# Reading a nanobody's interface with Immunity protein 8

What are we trying to hold? The target is Immunity protein 8 from Pseudomonadota, perhaps a single domain of it. Bacterial immunity proteins typically protect cells from toxins. Our binder is a nanobody, numbered sequentially along its chain.

Target sequence: MRAVIKGISNDVFDIETYCPESVDNFSLSLRIRIGLDCTQGADDFELFICTPKWLEETVWEARWGRGLLIVREYNSSTINGLIHDYVSGCEGDSWETIVIQLGKVFSWEFDDYQA

Starting nanobody: QVQLQESGGGLVQAGGSLTLSCAVSGLTFSNIIVGWFRQAPGKEREFVAAILLIFDVTYYTDSVKGRFTISRDNAKNTVFLQMNSLKPEDTAVYYCAAGLALTGPYYYRESEYHYWGQGTQVTVSS

This is the structural model for those sequences.
Amino acid sequence: MRAVIKGISNDVFDIETYCPESVDNFSLSLRIRIGLDCTQGADDFELFICTPKWLEETVWEARWGRGLLIVREYNSSTINGLIHDYVSGCEGDSWETIVIQLGKVFSWEFDDYQA
Amino acid sequence: QVQLQESGGGLVQAGGSLTLSCAVSGLTFSNIIVGWFRQAPGKEREFVAAILLIFDVTYYTDSVKGRFTISRDNAKNTVFLQMNSLKPEDTAVYYCAAGLALTGPYYYRESEYHYWGQGTQVTVSS
Repeated sequence: MRAVIKGISNDVFDIETYCPESVDNFSLSLRIRIGLDCTQGADDFELFICTPKWLEETVWEARWGRGLLIVREYNSSTINGLIHDYVSGCEGDSWETIVIQLGKVFSWEFDDYQA
Repeated sequence: QVQLQESGGGLVQAGGSLTLSCAVSGLTFSNIIVGWFRQAPGKEREFVAAILLIFDVTYYTDSVKGRFTISRDNAKNTVFLQMNSLKPEDTAVYYCAAGLALTGPYYYRESEYHYWGQGTQVTVSS
């Protein structure tokens, strides 16, 4: 079984058309829909993209980071390529084993599940 | 269908307390910014407080520091604004807003927020 991207978005714009005012000082929340190449379904994964300059100006105290992609500048081709390259390398015998690999770089929609 | 739904407004005596809630649906609740803005009659809408959920970082306008506290409950996908030591000048319609991208450290700008609630009235009597 292999992971495939079913969509990359947020509700306002997509990665291909987003144009931040400052390419080196921004943050962006993305939803990545990822599923199996043999099925129709997908789970939501999250990625928060930001720059070191943005972090310096917005986060002054120590914080844990999860689901972060840190880039020097906004480049949609580079960001898109990084996401696709990682996901295309995620494979295994079950969805659960694939999600563990995806969870190393993305936040899975069920990570904070509370029963 | 993104929805932000404010609740908890009302009438309160000066010096009293009130808690506003903003329920967020249709957005992933782990890495957005959620802000509170307020508009008094005849005035421009102004920033009150925000929480950046990925880091639990909070921001406040100077006039509410030490009196207001923004917090969240992930299980309920809800952000709260605890308002203490209320003054008549806090009287306003309070709006919840959510943002999916920041163009810098400008958490206080309305233009950085993409979704808005309908508002809840807070009235502080003397």

What does the site offer? On the target, a strand runs through S27 and S29, greasy F48 and L68 lie nearby, and a helix carries W54, L55, E57 and T58. Around them sit loops holding N10, V12, E21 and R63. The surface is thus partly greasy, partly charged. Every structure and every verdict on binding here is computed, not measured.

## The helix and the first loop

What is the effect of Y59F + G104K, one mutation in CDR2 and one in CDR3, on how well the starting binder recognises the target? Predicted recognition looks essentially the same, so the running best stays put. Y59's side chain hydrogen-bonds to the backbone of the target's T58, and F59 cannot. G104's backbone bonds to W54, whereas K104 bonds backbone to backbone with N25 and packs against S22 and N25. Perhaps the gains offset the losses, but the pair cannot be separated.

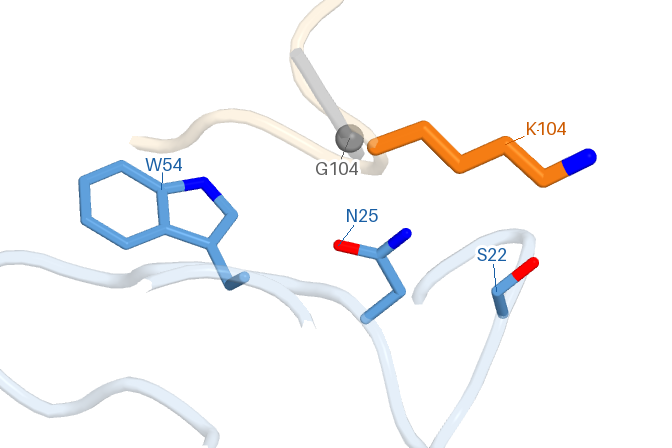
Close-up of G104K, with the old side chain in gray, the new one in orange and the target's S22, N25 and W54 in blue. These views use one predicted model apiece and draw its polar contacts as dashes; only those that persist from model to model count as bonds in the text.

If S30N were made in CDR1, would you call the result a stronger or weaker binder? Stronger, by prediction, and N30 is carried forward. S30 hydrogen-bonds to the target's E46; N30 only grazes it, and T28 loses its own bond to E46. In exchange, G26's backbone bonds to R31, T28 packs against R31, and N31 packs against S29. These new neighbouring contacts may outweigh the lost bonds, though the contacts do not settle it.

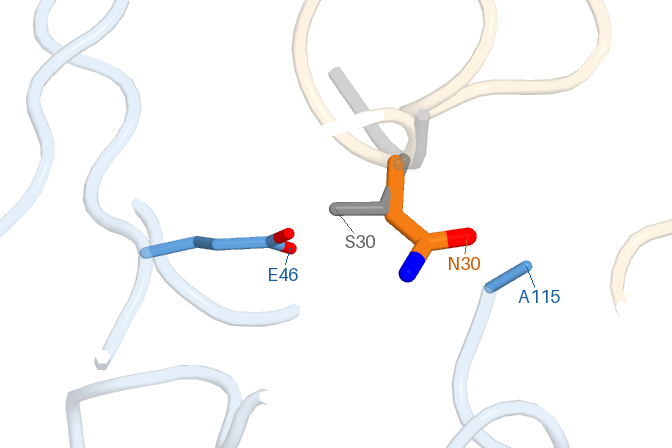
Close-up of S30N, with the target's E46 and A115.

Does D56Y + V57W, side by side in CDR2, do anything to binding at all? Yes, it is predicted to weaken it greatly, and the running best stands. Before, V57 packs against the target's R63 and D56 lies just within reach of it. Afterwards the model cannot place either new side chain reliably. Two large aromatic rings may simply be too bulky here, but which one does the harm stays open.

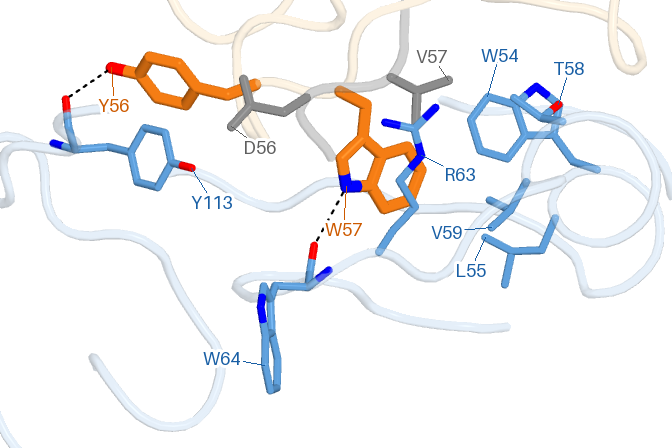
Close-up of V57W and D56Y, with the target's W54, L55, T58, V59, R63, W64 and Y113.

## Around E21 and the end of the helix

Is T103S, in CDR3, likely to make the binder stickier toward the target? Yes, it is predicted to be stickier, and S103 joins the running best. T103 makes only slight contact with the target's E21 and N25, while S103 packs against E21. Y115 also gains packing on D11, although the binder's E112 now sits near E21, an unhelpful pairing of like charges. The smaller side chain probably allows a closer fit.

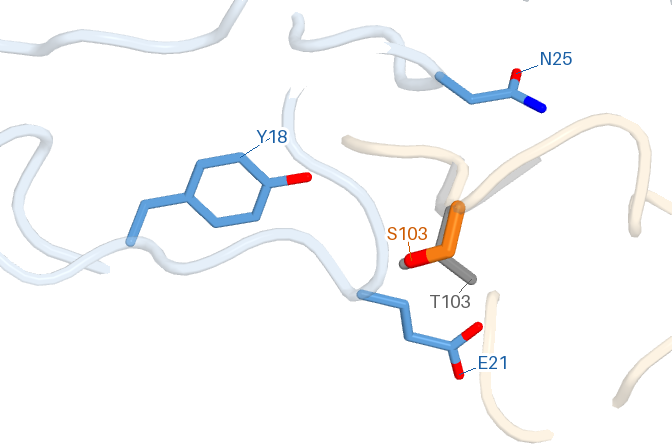
Close-up of T103S, with the target's Y18, E21 and N25.

Is binding diminished in the Y59G + P105W variant, which alters CDR2 and CDR3 together? Yes, predicted binding is diminished, and neither mutation is kept. G59 loses the bond to T58's backbone and has no lasting contact with the target. W105 does gain a backbone bond to E57 and packs against E57 and T58. Elsewhere, F55 loses packing on W54, V57 loses R63, and L102's backbone loses S27. The new tryptophan contacts probably do not repay those losses.

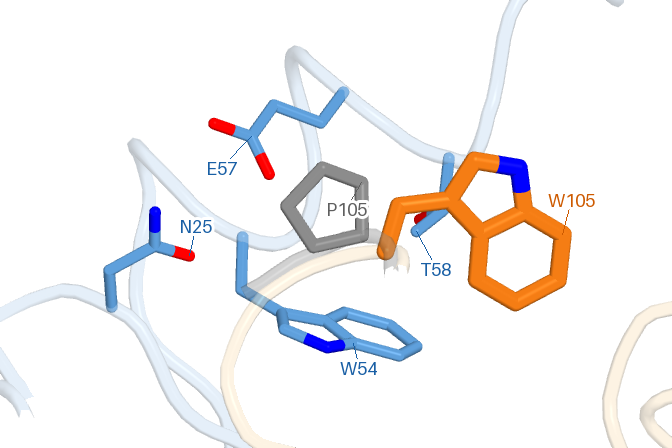
Close-up of P105W, with the target's N25, W54, E57 and T58.

What does L27P + V57I, in CDR1 and CDR2, do to recognition? Predicted recognition improves, and both mutations are carried forward. L27 packs against the target's D11, whereas P27 packs against R31. V57 touches V59 and R63, whereas I57 touches T58 and V59. Some contacts go, including Y59's bond to T58 and L52's packing on F48. Isoleucine's extra greasy bulk may suit V59, but the two mutations share the credit.

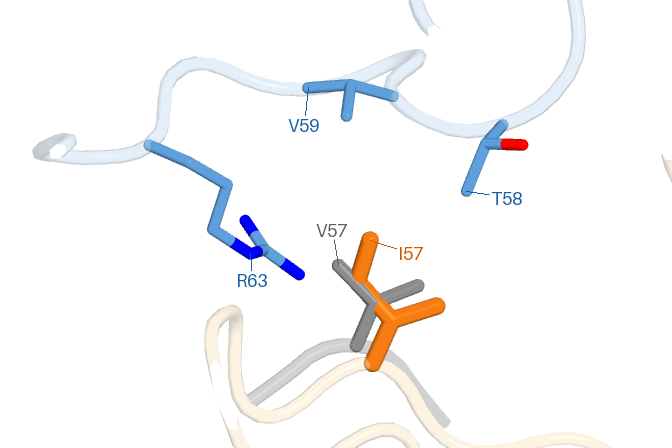
Close-up of V57I, with the target's T58, V59 and R63.

## CDR3 along the strand

Would L102Q + S103R, neighbours in CDR3, give a stronger or weaker binder? Much weaker, by prediction, so the running best is unchanged. Position 102 keeps its backbone-to-backbone bond with the target's S27, and position 103 still packs against E21. Yet G104 loses its backbone pairing with N25, and R109 loses its salt bridge with E21. An arginine opposite E21 sounds ideal on charge, but it is far larger than serine and may crowd the loop. The glutamine could equally be at fault.

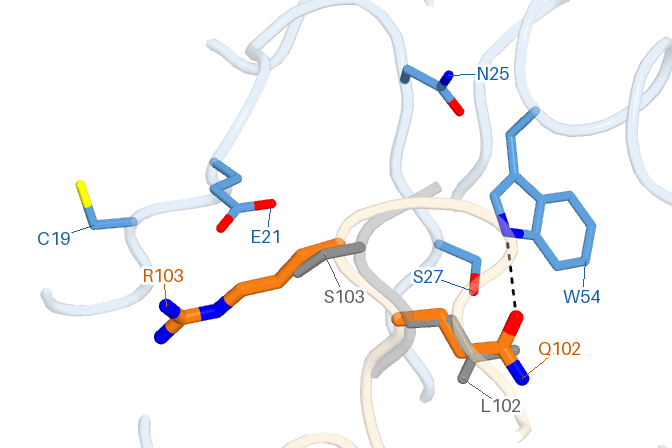
Close-up of L102Q and S103R, with the target's C19, E21, N25, S27 and W54.

Does L100T, also in CDR3, change binding? Not really; it is predicted to be neutral, and L100 remains. L100 packs against the target's N10 and V12, with backbone bonds to N10 and S29. T100 keeps the S29 pairing and hydrogen-bonds to N10, but gives up the packing. The polar side chain's bond may make up for the lost greasy contact.

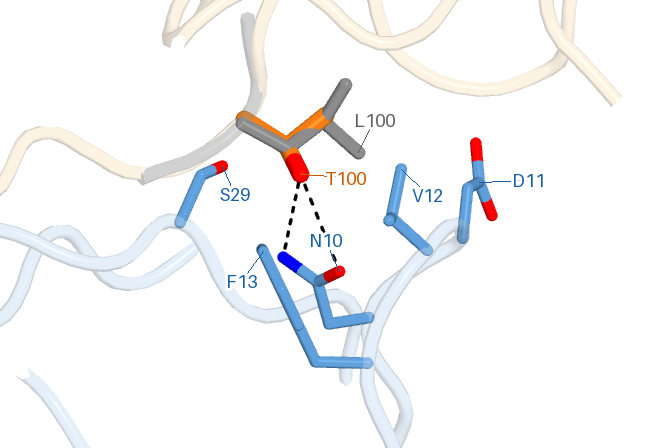
Close-up of L100T, with the target's N10, D11, V12, F13 and S29.

Is L102Y likely to make the binder stickier? No, it is predicted to be far less sticky, and L102 stays. Y102 keeps the backbone pairing with S27 and even adds packing on the target's W54. Meanwhile N31's backbone loses S29, and S103 loses E21. The ring's bulk may disturb its surroundings, more than one extra aromatic contact can repay.

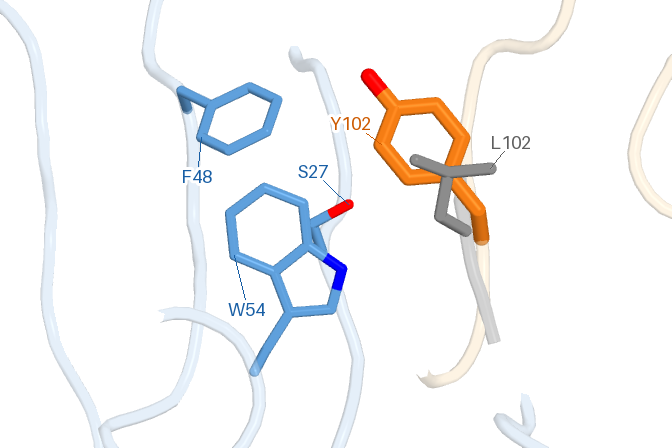
Close-up of L102Y, with the target's S27, F48 and W54.

Is binding diminished with I54Q + L100P, in CDR2 and CDR3? Yes, the prediction is a severe loss, and neither is kept. I54 packs against the target's F48 and L68, while L100 holds N10, V12 and S29. The model finds no dependable position for either replacement. Polar glutamine is a poor match for a greasy patch, which may contribute, but proline's share is unknown.

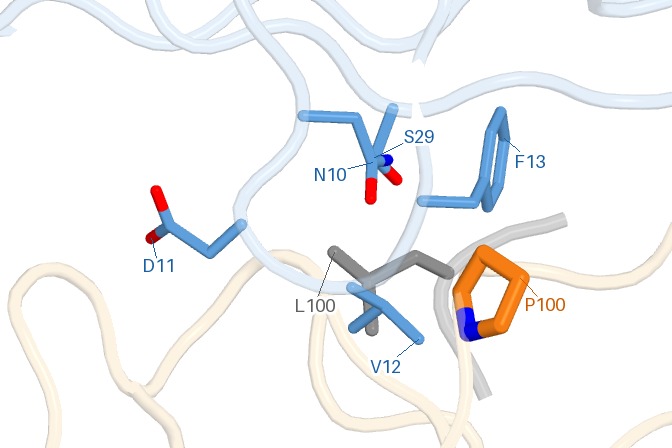
Close-up of L100P, with the target's N10, D11, V12, F13 and S29.

## Greasy contacts and their neighbours

How does I54V + I57L, both in CDR2, affect recognition? Predicted recognition looks essentially the same, so both isoleucines stay. V54 keeps the target's F48 but loses L68. L57 keeps V59 and trades T58 for R63. Y59 regains its bond to T58's backbone and L102 packs against W54, while R109's salt bridge with E21 disappears. All four side chains are greasy and of similar size, which probably explains the tolerance.

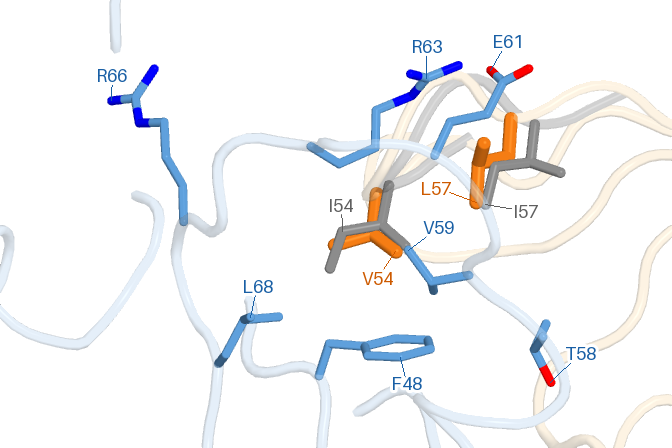
Close-up of I57L and I54V, with the target's F48, T58, V59, E61, R63, R66 and L68.

If S103Y were made in CDR3, would the binder be stronger or weaker? Much weaker, by prediction, and S103 is retained. Both serine and tyrosine pack against the target's E21, so the contacts do not explain the drop. Tyrosine's size is a reasonable suspect.

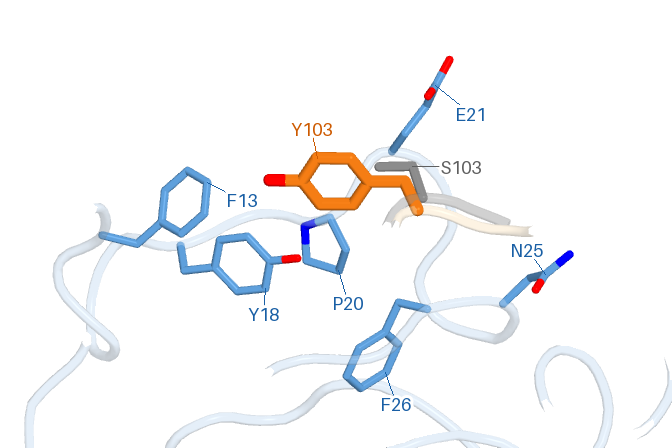
Close-up of S103Y, with the target's F13, Y18, P20, E21, N25 and F26.

Does I32M, in CDR1, do anything to binding? Not really; the prediction is neutral, and I32 stays. I32 only brushes the target's S29, and M32 has no lasting contact. Nearby, N31 swaps its backbone bond to S29 for a hydrogen bond to E46, and L100 packs against S29. With so little direct contact at stake, a quiet result is unsurprising.

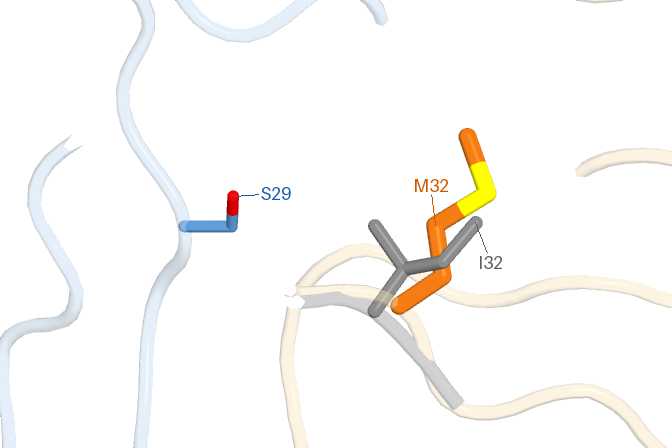
Close-up of I32M, with the target's S29.

Is L102M, in CDR3, likely to make the binder stickier? No, predicted stickiness is unchanged, and L102 stays. M102 keeps the backbone pairing with S27 and adds packing on the target's W54, while R109 loses its salt bridge with E21. Methionine is greasy and close to leucine in size, so it probably fits much the same space.

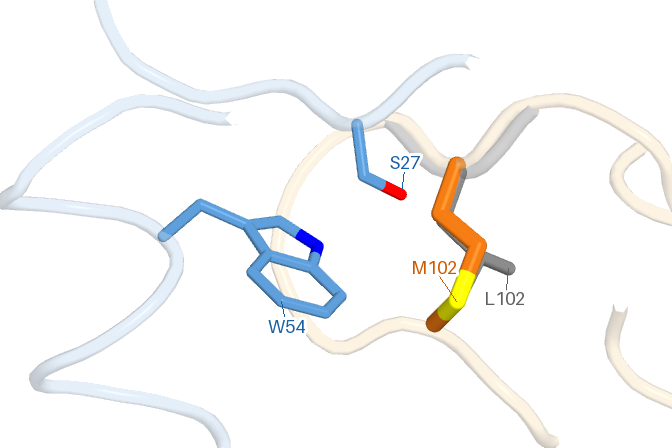
Close-up of L102M, with the target's S27 and W54.

Is binding diminished in the I32L + L102I variant, spanning CDR1 and CDR3? Yes, predicted binding is diminished, and the running best stands. L32 has no lasting contact with the target, and I102 keeps its backbone pairing with S27. However, N31's backbone loses S29, L100's backbone loses N10, and S103 loses E21. Those scattered losses may add up, but neither mutation can be blamed alone.

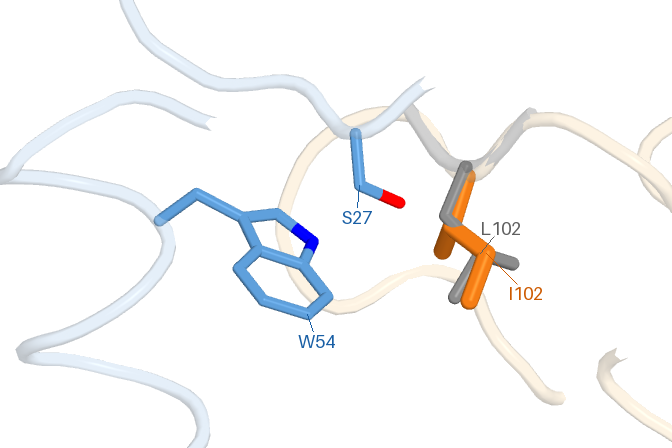
Close-up of L102I, with the target's S27 and W54.

## The finished complex

Which design finishes best? The one carrying S30N, T103S and L27P + V57I, which is predicted to bind far better than the start.

Final nanobody: QVQLQESGGGLVQAGGSLTLSCAVSGPTFNNIIVGWFRQAPGKEREFVAAILLIFDITYYTDSVKGRFTISRDNAKNTVFLQMNSLKPEDTAVYYCAAGLALSGPYYYRESEYHYWGQGTQVTVSS

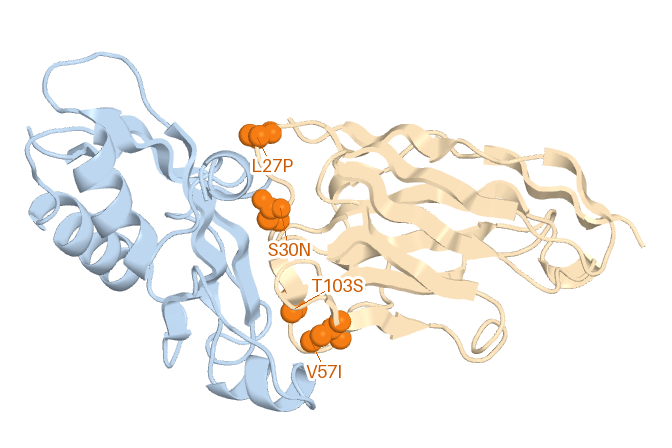
The whole final complex, with the target in pale blue, the binder in pale orange and the side chains that differ from the start as orange spheres.

## What this target wants from a binder

Where does the interface rest? In the final model, F55 packs against the target's W54, L55, V59, R63 and L68, and A101 against F13, Y18 and L28. Neither was varied, so their importance is inferred from contacts alone.

Which side chains do the predictions favor? Beside F48 and V59, they favor medium-sized greasy residues at 54 and 57. Glutamine at 54 and tryptophan at 57 look risky, though each was tried only with a partner. Position 102 accepts leucine or methionine but not tyrosine; glutamine and isoleucine are doubtful, again because of partners. Near E21, position 103 favors small serine: tyrosine fares badly alone, and arginine badly in company. Position 100 tolerates leucine or threonine, with proline suspect. In CDR1, N30 is favored, and P27 is favored alongside I57.

What should we avoid? Mainly, judging a mutation by one attractive contact. Y102 gains W54 and is still predicted to bind far worse, while M102 loses the E21 salt bridge nearby at no predicted cost. On this surface, the predictions favor fit over added bulk.